The target is an RNA polymerase sigma-70 factor of the ECF subfamily from Bacteroidota, or possibly one domain of it. The site is a mostly helical surface with adjoining loops, mixing aromatic, aliphatic, polar and positively charged side chains.

Target sequence: MYLQEDYILFEKIKQDDKKAFETLFHRHYGILCHYATHLIKNEAEAEEIAQELFVRLWEKREKIQIDTSLKNYLFRAVKNQCLNYIQHNQIKNQYAQKVIHETEAVKTDESNYPKIGLLHKIEESINSLPEKRQEIFRLSRQQGLKYREIAEKLNISVKTVETQMGLSIKTLREKLKHYSGILLFFI

Starting minibinder, 68 residues: MSSYELTPTRAEIIRALEGIFDAETKEERREFAEQLARILYGDNPRLQEEFVDIFLEDWDELEEALRR

Modelled complex:
């Protein structure tokens, strides 16, 4: 079930199928973020690692050879990027500690900024939509129904679905404007 | 932490991952990895075994790196 869909999705992605890529992203992104966050104890960096993984997967889709299952590939790729982060961060911390000791005035800028991850912000933003608009958005983007299918299911006009989706996307783009633009393209 | 899509399968995956993170012995960690593999690969024992072996190999590499 899930195995066949992942393999089929990746074959479609190799054929430039953006909907297949969107499906793969939504299926795996949250889990990979959770995994990375536990490895590096930094939710913002973990989300960047997961986001860059999917960007690279799309950009190099024709060249990537996956010798194991897709899930193994994704977990291993996240793990390798987390290792790179940890090793480079350890080097930077040692170097920064020497500089701080010598200058005594260096200050980090992270202390007062709330860290709200992309996944949490997406869900919060969807939950903020009016109830009917939220239902339409989830049917379209999370369940993959075409606008006409949504209109039939909810007994409303296709024009109403189009309008509600436009308003949803506008709201989400405003609330998510501080995150990577390439991944917002696929929301 | 909740996922972007709050499905029962996704919640089960997260719980298995947290079991792996919190495991105190190699045997316990393998049991959680096998639970995760069953969720990911249900009816395919070959892929389940492959996943567990690769995941735990990667985990051991991570543990070694984090000890430093």

Nothing here is measured in a lab: every structure and outcome is a computed prediction.

## Ile14 and Glu50

Problem: How does mutating binder Ile14 to Arg and Glu50 to Pro stack up against the start?

Solution: Predicted binding falls behind. Proline may disrupt helix 3, but neither design docks reliably, so contacts offer no explanation.

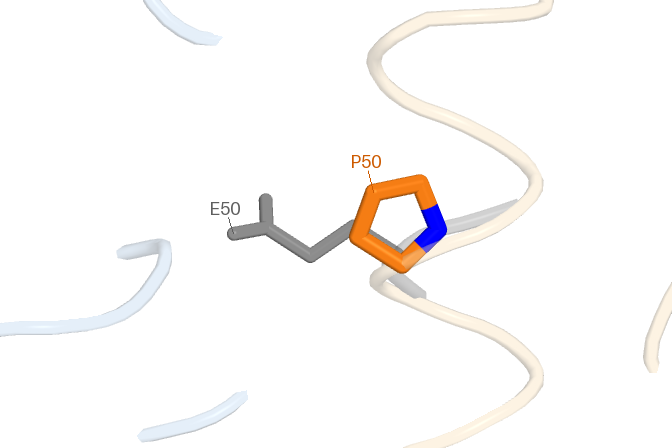
Overlay of Glu50 to Pro, old side chain gray and new orange, with no target residue (blue in other close-ups) near enough to draw. Throughout, dashed lines are the polar contacts of just the one model drawn; only those that persist from model to model count as bonds in the text.

## Phe21, Leu40 and Phe55

Problem: Is the variant with Phe21 to Gln, Leu40 to Phe and Phe55 to Tyr better, worse or tied?

Solution: Worse, by prediction. These mutations span helices 1 to 3, and with no dependable docking the cause stays unclear.

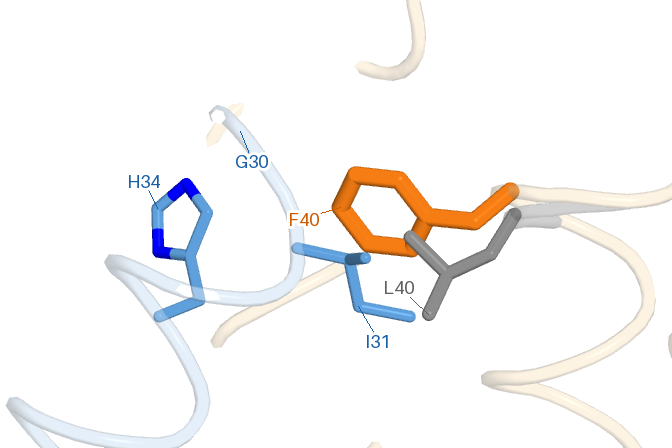
Overlay of Leu40 to Phe near target Gly30, Ile31 and His34.

## Tyr41 and Leu62

Problem: How do Tyr41 to Phe and Leu62 to Val alter the interaction?

Solution: The modelled interaction is enhanced, making this the working design. The binder now has a credible placement: Phe41 in helix 2 rests against target Ser69 and Lys71, and Val62 in helix 4 against target Leu39, Lys79 and Leu83. Dropping a hydroxyl or shortening a side chain may ease the fit, but neither is tested alone.

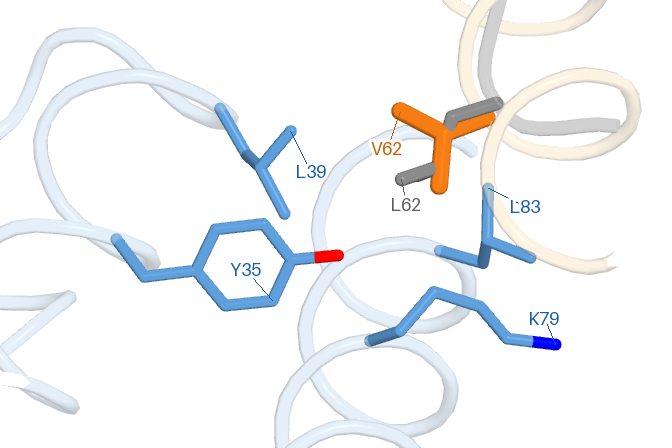
Leu62 to Val among target Tyr35, Leu39, Lys79 and Leu83.

## Ile14 and Phe55

Problem: Where do Ile14 to Asn and Phe55 to Ala leave the binder against the working design?

Solution: Far behind in predicted binding. In the working design, Ile14 meets target His34 and Phe55 meets target Tyr35 and Phe75. The variant has no clear placement, plausibly because those rings lose their hydrophobic partners.

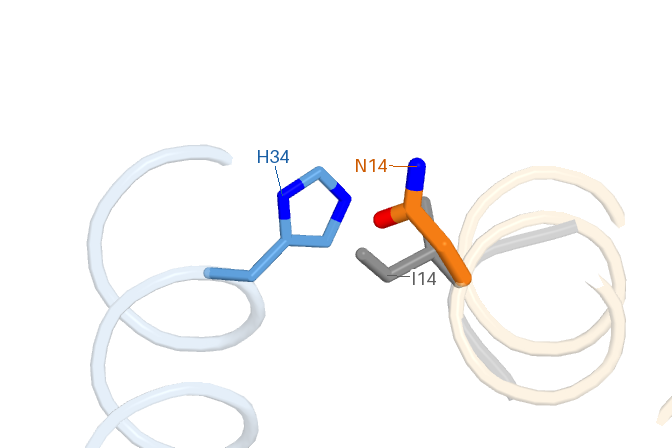
Overlay of Ile14 to Asn beside target His34.

## Ile13, Ile14 and Phe21

Problem: Better, worse or tie for Ile13 to Val, Ile14 to Val and Phe21 to Ile?

Solution: The prediction is worse. Along helix 1, Ile13 touches target Ile31, Ile14 touches His34, and Phe21 touches Tyr35 and His38. Smaller replacements may not reach as well, and docking becomes uncertain.

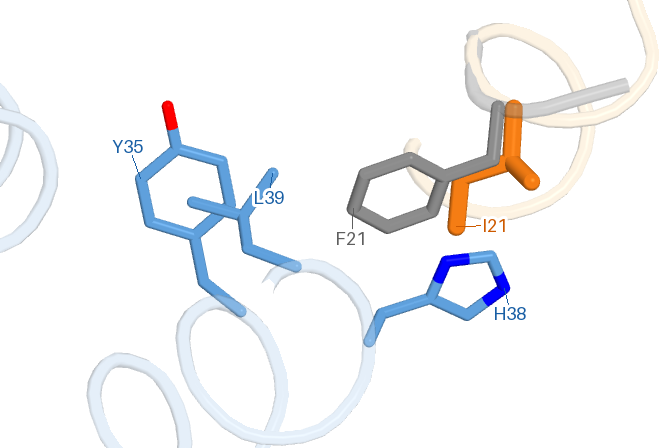
Overlay of Phe21 to Ile near target Tyr35, His38 and Leu39.

## Glu50 and Leu66

Problem: What do Glu50 to Ile and Leu66 to Val do to the interaction?

Solution: The computed interaction is greatly diminished. Glu50 lies against target Thr68, and Leu66 against target Leu39 and Ile86, whereas the variant cannot be placed reliably. Both replacements are beta-branched, which may strain their helices.

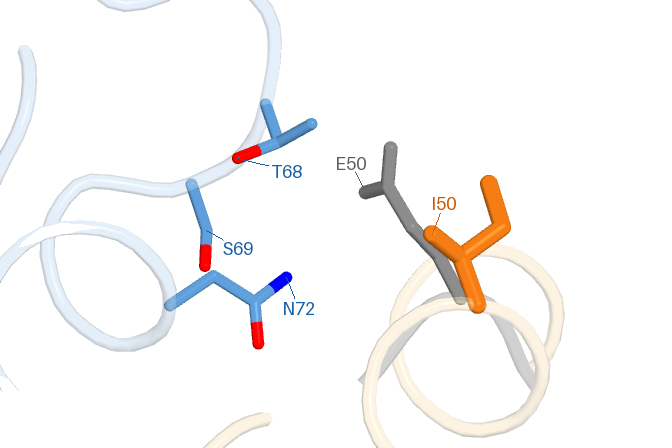
Overlay of Glu50 to Ile near target Thr68, Ser69 and Asn72.

## Phe41 and Phe55

Problem: How does Phe41 to Tyr with Phe55 to Tyr compare with the working design?

Solution: It is predicted to trail far behind. Each ring gains a hydroxyl, which may be hard to accommodate by target Ser69 and Lys71 (position 41) or Tyr35 and Phe75 (position 55). No trustworthy complex emerges to show which.

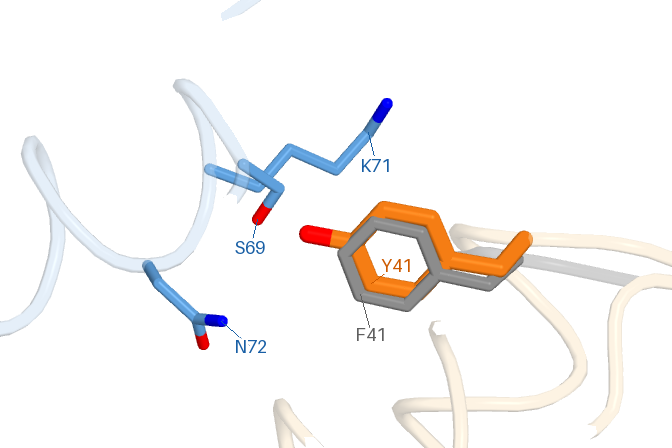
Overlay of Phe41 to Tyr near target Ser69, Lys71 and Asn72.

## Arg10, Asp58 and Val62

Problem: Do Arg10 to Glu, Asp58 to Glu and Val62 to Leu come out better, worse or tied?

Solution: Worse, as modelled. Arg10 only grazes the target, but loop residue Asp58 forms salt bridges with target Arg76 and Lys79, and Val62 also touches Lys79. Longer side chains may upset that arrangement, though their contacts are uncertain.

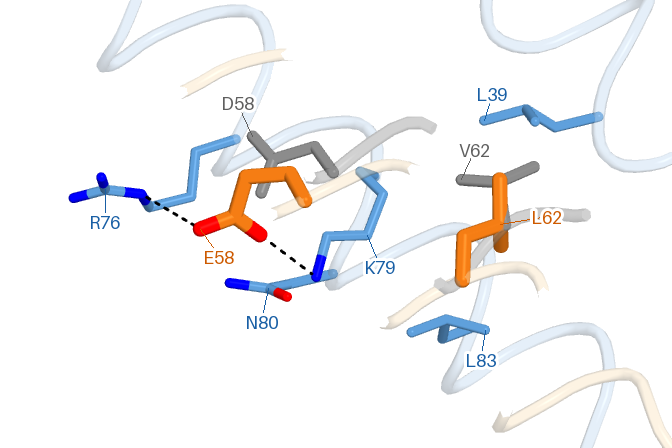
Asp58 to Glu and Val62 to Leu near target Leu39, Arg76, Lys79 and Leu83.

## Tyr4, Phe55 and Ala65

Problem: How does the interaction respond to Tyr4 to His, Phe55 to Tyr and Ala65 to Gln?

Solution: It is predicted to weaken sharply, with no settled docking. Tyr4 and Ala65 merely brush the target, so suspicion falls, without proof, on adding a hydroxyl beside target Tyr35 and Phe75.

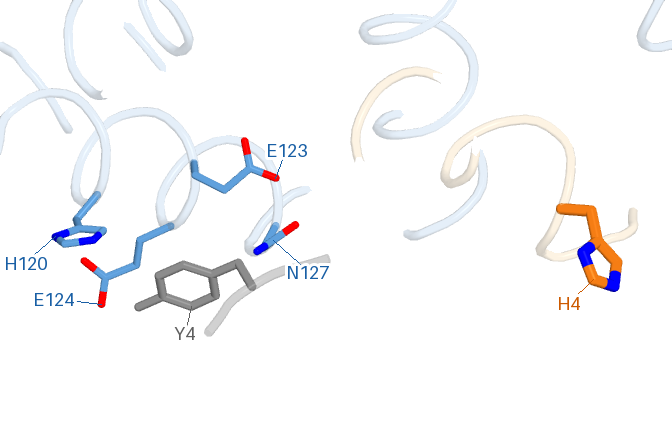
Overlay of Tyr4 to His near target His120, Glu123, Glu124 and Asn127.

## Phe21, Phe41 and Ile54

Problem: How do Phe21 to Lys, Phe41 to Asn and Ile54 to Ala stack up against the working design?

Solution: Behind it on predicted binding. Ile54 makes little contact, but Phe21 covers target Tyr35 and His38, and Phe41 covers Ser69 and Lys71. Losing both rings together may explain why docking turns unreliable.

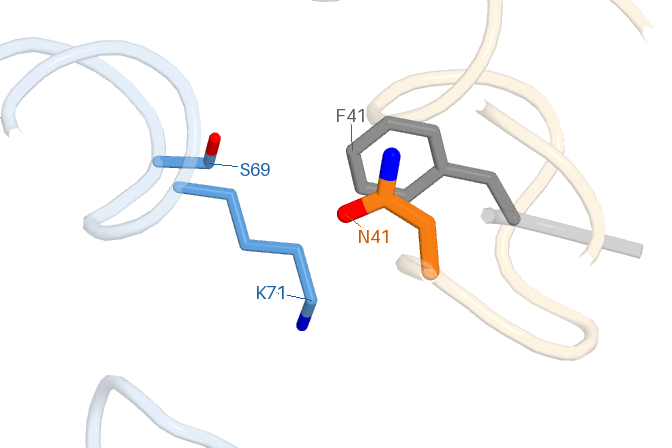
Phe41 to Asn beside target Ser69 and Lys71.

## Phe51, Glu61 and Leu66

Problem: Which tag fits Phe51 to His, Glu61 to Met and Leu66 to Lys: better, worse or tie?

Solution: Far worse, by prediction. Phe51 sits against target Asn72 and Phe75, Glu61 pairs with Lys79, and Leu66 touches Leu39 and Ile86. A more polar ring, a lost salt bridge or an added charge could each hurt, and the variant's placement is too doubtful to tell.

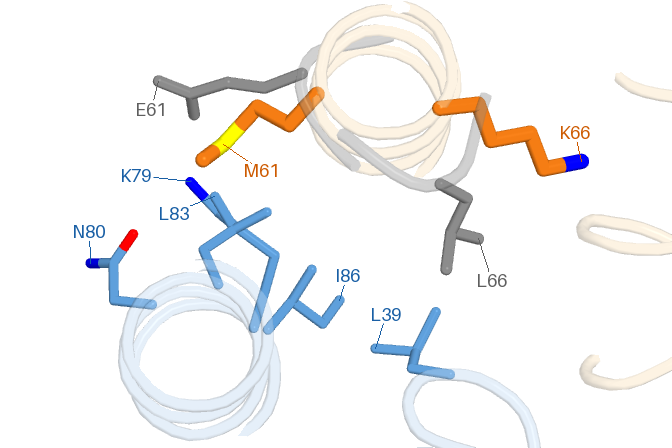
Overlay of Glu61 to Met and Leu66 to Lys near target Leu39, Lys79, Leu83 and Ile86.

## Met1 and Glu50

Problem: How do Met1 to Ala and Glu50 to Asp alter the interaction?

Solution: The modelled interaction is diminished, and docking is unclear. Met1 has no lasting contact, so the likelier cause is that aspartate lacks glutamate's reach toward target Thr68.

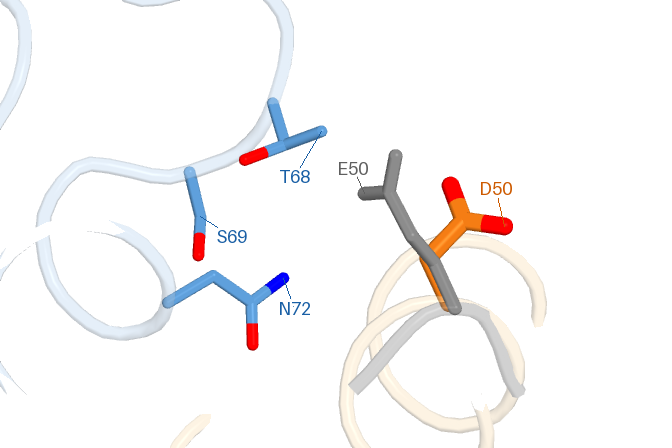
Overlay of Glu50 to Asp near target Thr68, Ser69 and Asn72.

## Glu18 and Leu66

Problem: How does Glu18 to Asp with Leu66 to Arg fare against the working design?

Solution: It moves far ahead in predicted binding, and both mutations are kept. Where Glu18 in helix 1 skims target His34, Asp18 hydrogen-bonds to His34 and His38. Arg66 gives up leucine's packing on target Leu39 and Ile86 and finds no steady partner.

The binder also shifts. Its Leu47 reaches target Ser69, and its Ile54 meets Arg76 and gains a backbone hydrogen bond to Lys79. Meanwhile, the salt bridges from binder Asp58 to Arg76 and Glu61 to Lys79 disappear, as does binder Trp59's contact with Leu39. The shorter acid seems to suit the histidines, but neither mutation can claim sole credit.

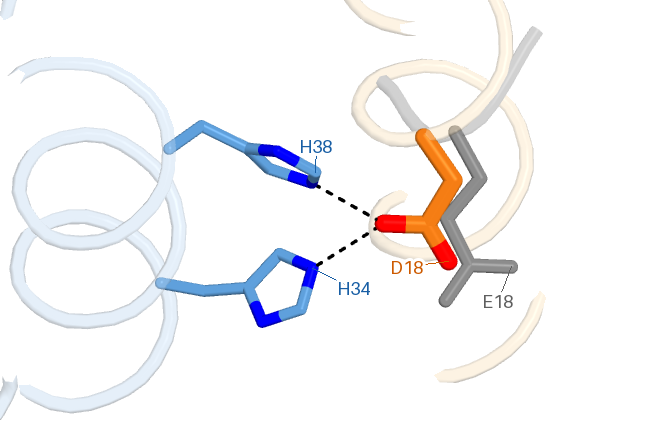
Overlay of Glu18 to Asp beside target His34 and His38.

## Phe41, Asp58 and Val62

Problem: Better, worse or tie for Phe41 to Asn, Asp58 to Glu and Val62 to Leu?

Solution: Better, as computed, and all three carry forward. Asn41 trades ring packing on target Leu3, Ser69 and Lys71 for hydrogen bonds to Ser69 and Asn72. Leu62 settles against target Leu39, which valine hardly reaches, while Glu58 leaves Lys79 and only grazes Leu83.

Elsewhere, binder Leu40 gains target Phe75, binder Leu47 gains Thr68 and Asn72, and binder Glu57 loses its salt bridge to Lys79. All three mutations appear in earlier losing variants, so their value probably depends on the accompanying residues and the shifted placement.

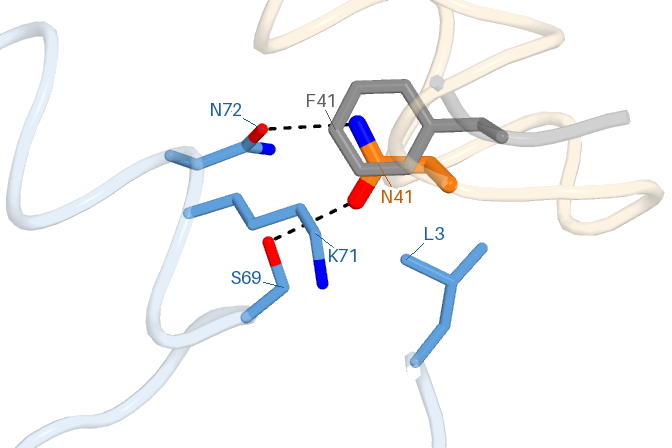
Phe41 to Asn near target Leu3, Ser69, Lys71 and Asn72.

## Asn41 and Leu62

Problem: What happens to the interaction with Asn41 to Phe and Leu62 to Val?

Solution: It is greatly diminished in the prediction. Phe41 returns to target Ser69 and Lys71 without asparagine's hydrogen bonds, while Val62 keeps Leu39 and adds Lys79. The binder shifts, parting its Ile14 from target Ile31 and its Leu47 from Thr68 and Asn72. Since Glu58 remains, the previous gain likely comes from Asn41, Leu62 or both.

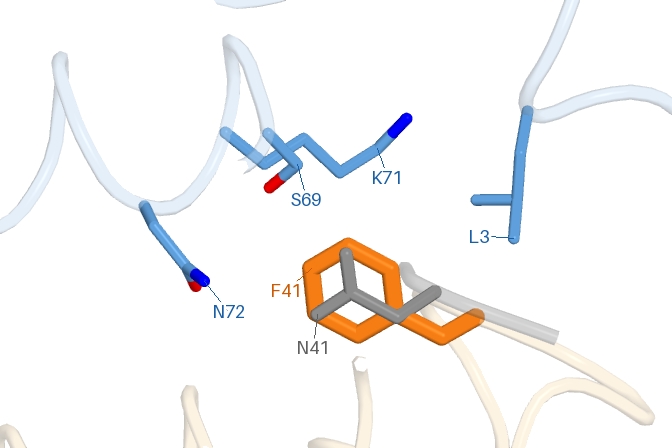
Asn41 to Phe near target Leu3, Ser69, Lys71 and Asn72.

## What this target wants

The best design, predicted to bind far better than the start, carries Glu18 to Asp, Tyr41 to Asn, Asp58 to Glu and Leu66 to Arg.

Final sequence: MSSYELTPTRAEIIRALDGIFDAETKEERREFAEQLARILNGDNPRLQEEFVDIFLEEWDELEEARRR

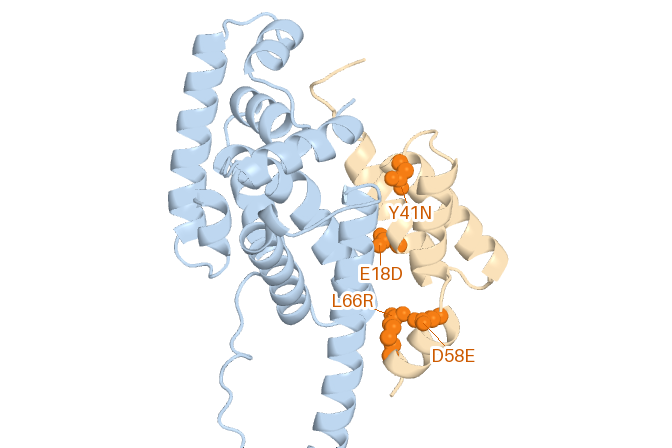
The final complex, target pale blue and binder pale orange, with side chains that differ from the start as orange spheres.

The predictions favor a hydrophobic center. Binder Ile13, Ile14, Leu17 and Phe21 cover the target helix from Ile31 to Leu39. Binder Leu40, Phe51, Ile54 and Phe55 surround target Phe75, and Leu62 reaches target Leu39.

Around that center, they favor polar side chains of suitable length: Asp18 for target His34 and His38, Asn41 for Ser69 and Asn72, Glu50 for Thr68 and Asn72, and Glu57 for Arg76. In the final model, binder Arg66 also hydrogen-bonds to the backbone of target His38 and Leu39, despite the like charge of nearby Lys41.

They disfavor variants that shrink helix 1's hydrophobic residues or make them polar, or that replace Glu50, Phe51 or Phe55, even with close relatives. Every variant combines mutations, so these single-position preferences remain inferences.